The target was a PilZ domain-containing protein from Cyanophyceae.

Target sequence: MYQDQHPEGKRARTRHLVPVGVSVSLTLPTKKSVFVNLRDVSVQGACILRQGNLDVQEDDTVFFEAHNYDAGSKVTLRSKVCWVRNTGFNTYVGLSFVNASLSQDALTRLVA

Starting minibinder sequence: MTYYELLKKLAEGMTEEELERFFRFQLNFTRRNIKRIERLYKNEKLTKRLYAKYEKMQKQMDEILNEKKAKRQ

All structures and binding effects described here were predicted by computation, and none was measured at the bench.

## Trial 1

The binder mutations T30S and K69R are expected to make little difference. Binder T30 had hydrogen-bonded to the backbone of target P19 and rested against V20, whereas serine only grazed V20. Binder position 69 made no lasting contact either way. The threonine contacts therefore seemed dispensable, and the starting design remained the current lead.

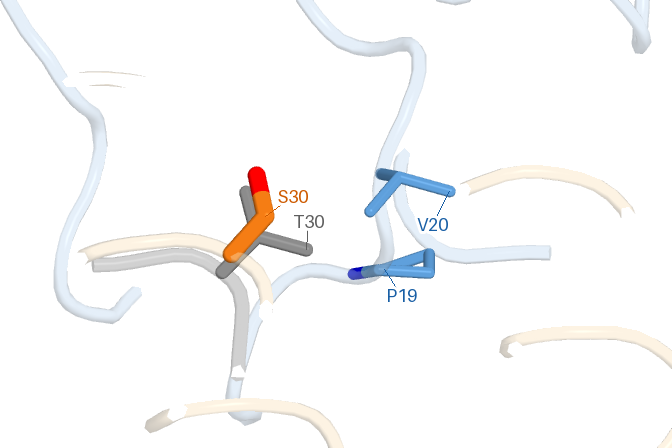
T30S beside target P19 and V20, with the old side chain in gray, the new one in orange and target residues in blue. Only one of the repeated predictions is pictured each time, with dashes for its possible hydrogen bonds; the text follows the consensus of the predictions, so the two can differ.

## Trial 2

Together, F25H and N33W are expected to hurt. The binder settled differently, and its residue 25 left target L49, Q51 and N90 for L17. Binder W33 lay against target P19, V20 and L38, where asparagine had made only light contacts. Either mutation could have driven the move, and neither was kept.

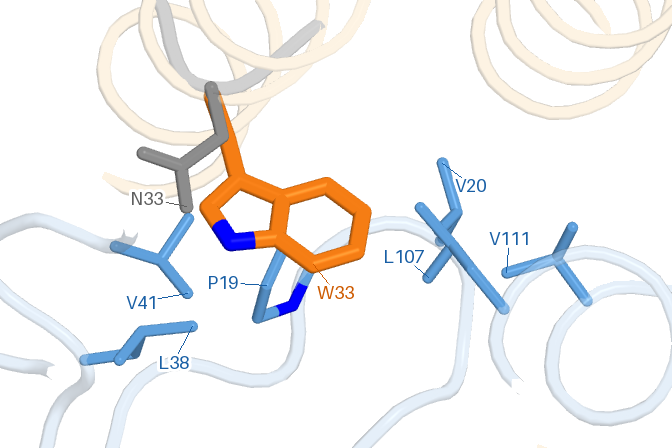
N33W near target P19, V20 and L38, with the old binder superimposed on the new pose.

## Trial 3

This trial combined Y3Q, F22G, F29I and I37L, a set expected to hurt badly. In the current lead, binder Y3 met target Y69, F22 met target F35, F29 covered target N37, L38, R39 and L49, and I37 met target L17 and P19. The variant could not be placed reliably and was dropped. Removing several aromatic rings at once was a plausible cause.

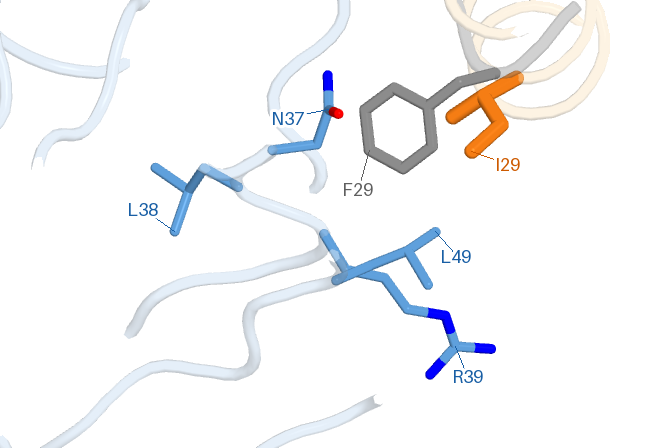
F29I overlaid on the earlier pose, with target N37, L38, R39 and L49.

## Trial 4

M1R, R21K, F25Y and Y54D are expected to hurt severely. No dependable binding arrangement emerged. Of the binder residues replaced, only F25 had been firmly engaged, against target L49, Q51 and N90. An added hydroxyl may have fitted poorly there, or aspartate may have destabilized helix 3. The current lead stood.

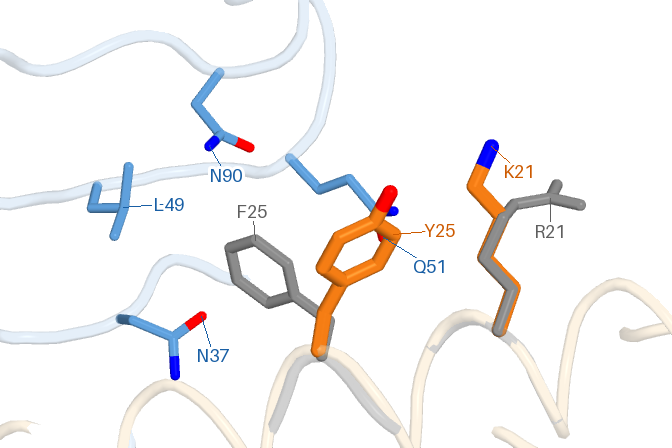
F25Y and R21K overlaid on the earlier pose, with target N37, L49, Q51 and N90.

## Trial 5

Pairing F29L with I37V is expected to hurt. Binder L29 still reached target N37 and L49 but lost L38 and R39, suggesting that leucine covered less of this surface than a flat ring. Binder V37 kept target L17 and exchanged P19 for V18. Despite a new hydrogen bond from binder K53 to the backbone of target A112, the pair was not retained.

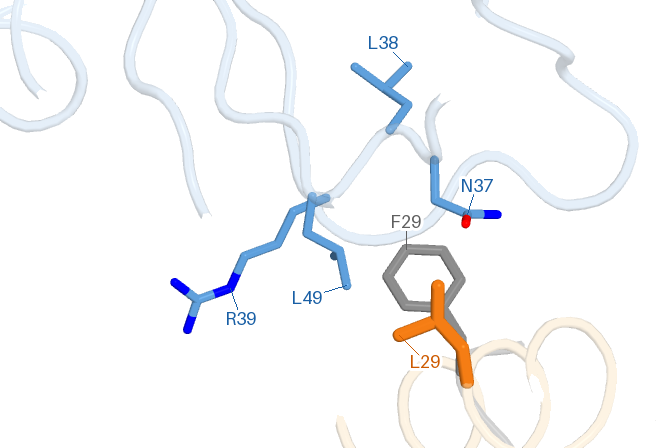
F29L with target N37, L38, R39 and L49.

## Trial 6

For F23L, F29H, L40E and N43D, the expected effect is roughly neutral. Binder H29 stayed against target N37, R39 and L49 and hydrogen-bonded to the L38 backbone, so another flat ring seemed able to stand in for phenylalanine. The other new side chains had no persistent contact. Elsewhere, binder F25 picked up target R50, and binder I34 picked up target P19. The current lead was unchanged.

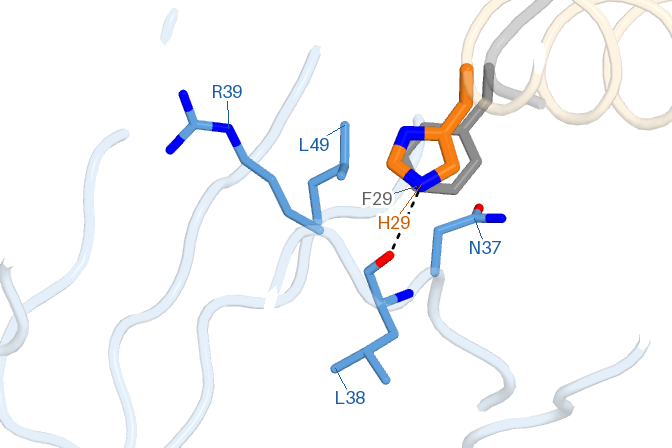
F29H with target N37, L38, R39 and L49.

## Trial 7

Next came F25Y, F29N and K53Y, which are expected to hurt. The binder shifted, leaving its Y25 and N29 only skimming the surface around target N37. Binder residue 53 traded its contact with target V20 and salt bridge to D70 for a hydrogen bond to N68 and contact with V111. These apparently did not make up for the loosened hold of helix 2, and the variant was discarded.

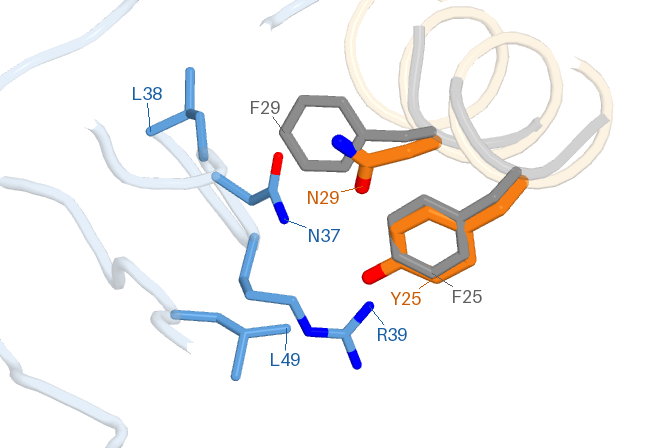
F29N and F25Y near target N37, L38, R39 and L49, with the old binder superimposed on the new pose.

## Trial 8

F22D with F25I is expected to hurt greatly. Binder F22 had leaned on target F35, and binder F25 on target L49, Q51 and N90. The variant had no trustworthy placement and was set aside. A carboxylate probably made a poor partner for the target's aromatic ring, although the branched isoleucine could also have contributed.

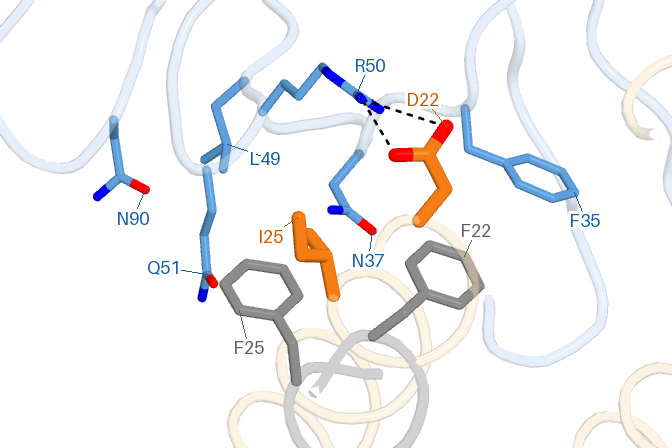
F25I and F22D with target F35, L49, Q51 and N90.

## Trial 9

The combination of T2I, F29H and R36F is expected to hurt a great deal. Its position on the target was uncertain, so no new contacts could explain the result. Binder T2 had grazed target Y69, and binder R36 had lain on target L17, close to the like-charged R39. Since F29H was tolerated in trial 6, suspicion fell on the other mutations or the combination. None was kept.

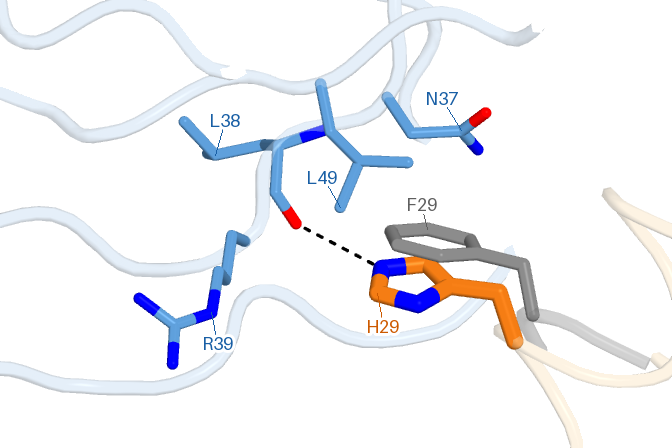
F29H shown against target N37, L38, R39 and L49.

## Trial 10

Together, N33Q and I37Y are expected to help. Binder N33 had only brushed the target, whereas Q33 settled against target P19 and R39 and hydrogen-bonded to the R39 backbone. Glutamine's extra methylene plausibly supplied the reach. Binder Y37 kept the contact with target L17, though not with P19 in this model. The contributions were not separated, and both mutations entered the current lead.

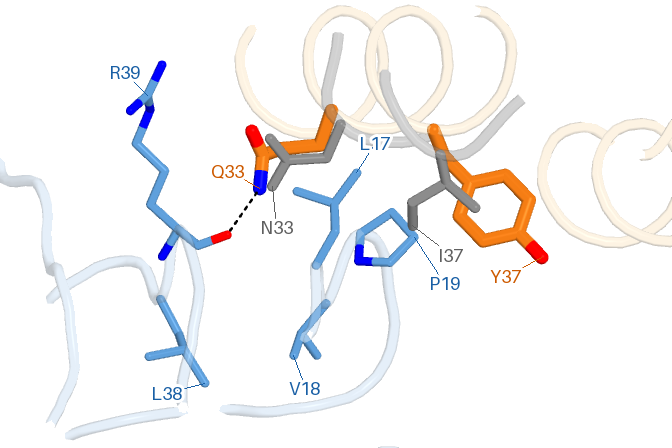
N33Q and I37Y with target L17, V18, P19, L38 and R39.

## Trial 11

This trial introduced L7F, L40R, K69R and R72N, a set expected to help. Binder L40 had made only glancing contacts, while R40 lay along target L17 and hydrogen-bonded to the R15 backbone. Arginine's long stem and polar tip seemed suited to that double role. Binder F7 began to brush target F35, and binder positions 69 and 72 stayed off the interface. Although binder Q33 lost its packing against target R39, all four mutations were carried forward.

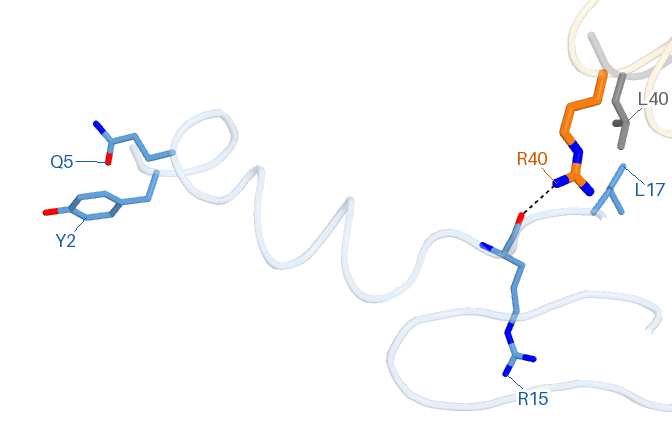
L40R with target Y2, Q5, R15 and L17.

## Trial 12

Y3Q, L6K and F29S are expected to hurt severely. In the current lead, binder Y3 had covered target G21, S23 and Y69, L6 had shared target Y69, and F29 had sat on target N37, R39 and L49. The variant docked differently, with none of the replacements holding a contact. Exchanging hydrophobic surface for polar groups probably removed important anchors, and the set was dropped.

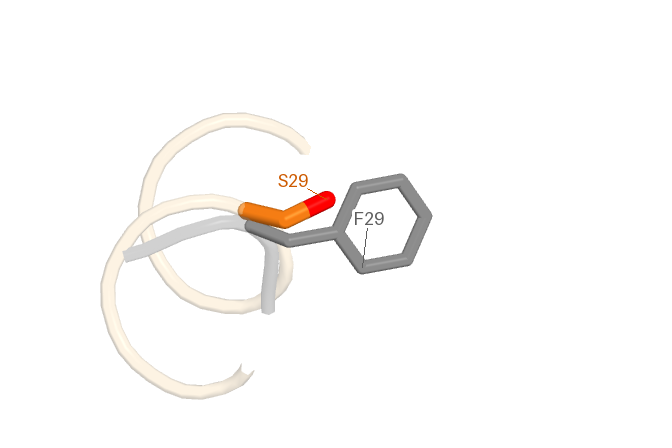
F29S with the old binder superimposed on the new pose and no target residue near enough to draw.

## Trial 13

Applying L10E, R21E and Y41W is expected to hurt badly. Binder E10 nevertheless stayed against target F35, adding a hydrogen bond to its backbone and a salt bridge to target R50. Binder E21 still grazed target Q51, while W41 lost the tyrosine's light contacts.

The binder's N-terminus also rearranged: Y3 and L6 let go of target Y69, T2 took it up, and hydrogen bonds formed to target V22 and S23. That disturbance, or the cost of partly burying a charge, may have outweighed the new polar bonds. The current lead stood.

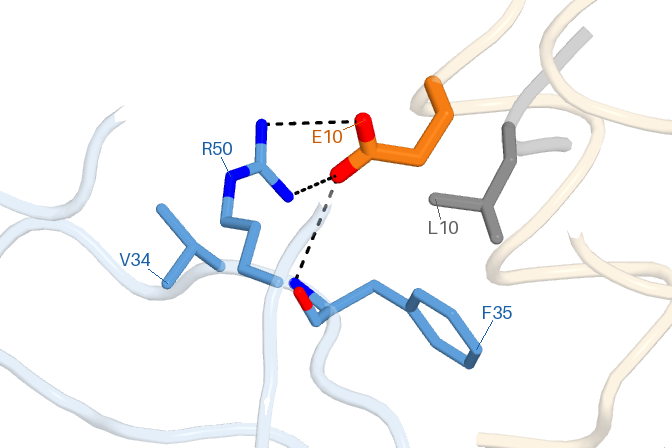
L10E with target V34, F35 and R50.

## Trial 14

The pair F22D and I34F is expected to hurt greatly. Binder F22 had rested on target F35, and binder I34 on target P19 and V20. No credible arrangement was found for the variant, and it was discarded. The echo of trial 8 pointed toward aspartate at position 22, though that mutation was never tried alone.

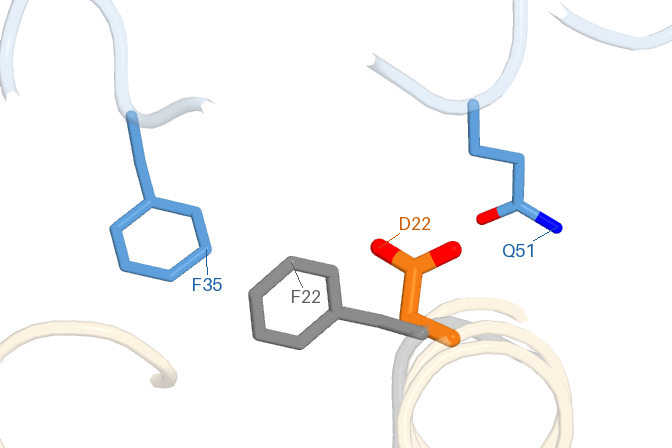
F22D overlaid on the earlier pose, with target F35 and Q51.

## Trial 15

Next came L19A, F23L and L46K, which are expected to help. Binder positions 19 and 23 had no lasting contact before or after, and K46 only came within grazing distance of target V111 and A112. Binder Y41 newly settled onto target L17. The contacts did not clearly explain the gain, though the helices may have adjusted subtly. This variant became the current lead.

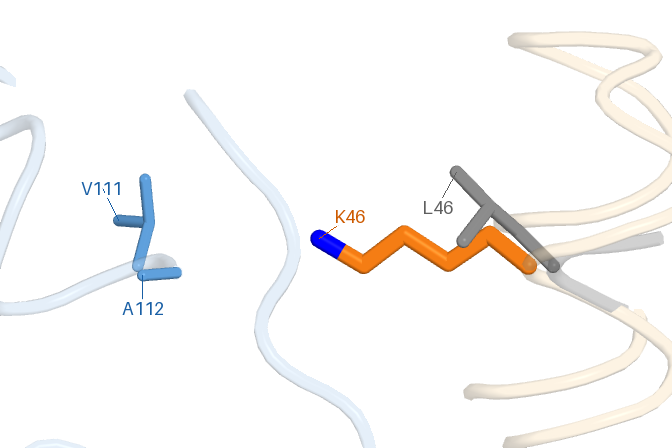
L46K with target V111 and A112.

## Trial 16

Taken together, F29L, R36A, Y41T and K46R are expected to hurt a great deal. Binder L29 lost target R39, A36 scarcely reached target L17, and T41 left it entirely. Binder Q33, I34 and Y37 also lost their packing against target P19. A new hydrogen bond from binder R46 to the backbone of target V111 apparently could not offset such widespread loosening, and the set was rejected.

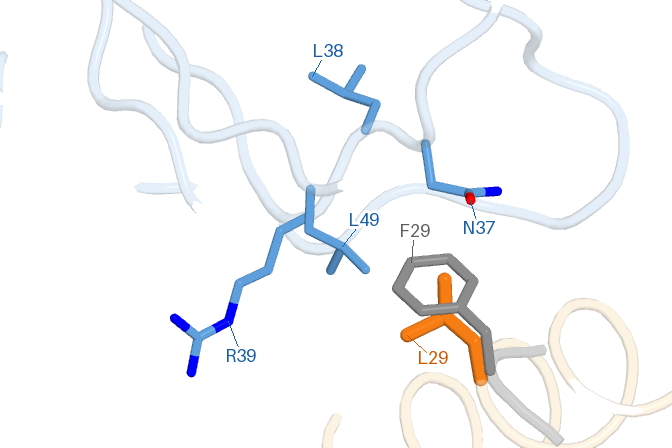
F29L shown against target N37, L38, R39 and L49.

## Overall best design

The best design came from trial 15 and was predicted to bind far better than the start. It carried N33Q and I37Y, then L7F, L40R, K69R and R72N, and finally L19A, F23L and L46K. Its interface was modelled with confidence.

Final sequence: MTYYELFKKLAEGMTEEEAERFLRFQLNFTRRQIKRYERRYKNEKKTKRLYAKYEKMQKQMDEILNEKRAKNQ

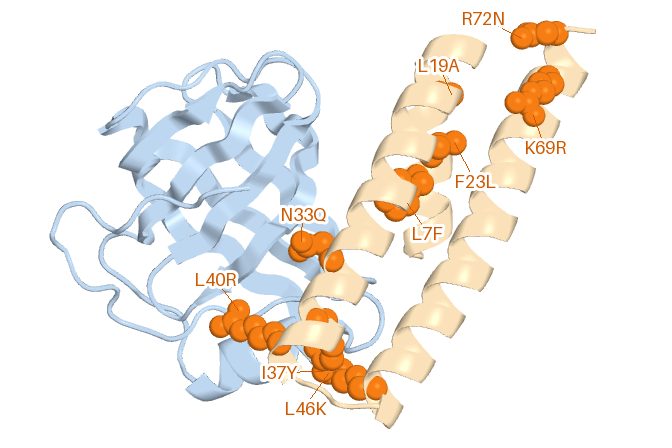
The whole final complex, with the target in pale blue, the binder in pale orange and side chains that differ from the start as orange spheres.

## What the predictions favored

The predictions favored aromatic anchors on binder helix 2: F22 against target F35, F25 against target L49, Q51 and N90, and F29 across target N37, R39 and L49. Between them, binder Q26 hydrogen-bonded to target N37. Position 29 seemed to need a flat ring, since histidine was tolerated in one of its two settings, while leucine, isoleucine, asparagine and serine appeared only in poorer variants. On helix 1, hydrophobic side chains were preferred, with binder Y3 and L6 on target Y69, and binder F7 and L10 on target F35.

Along the target loop from R15 to V20, the best model used long or bulky side chains. Binder R36, Y37, R40 and Y41 gathered around target L17, while binder I34 and L50 covered target P19 and V20. Polar groups did well where they reached the target backbone, binder Q33 to target L38 and R39 and binder R40 to target R15. Binder K53 supplied a salt bridge to target D70.

Although mutations always came in groups, the predictions argued against shrinking the aromatic anchors, making the helix 1 contacts polar, placing acidic residues against target F35, or trimming the side chains around target L17. They favored adding hydrogen bonds while keeping that hydrophobic packing in place.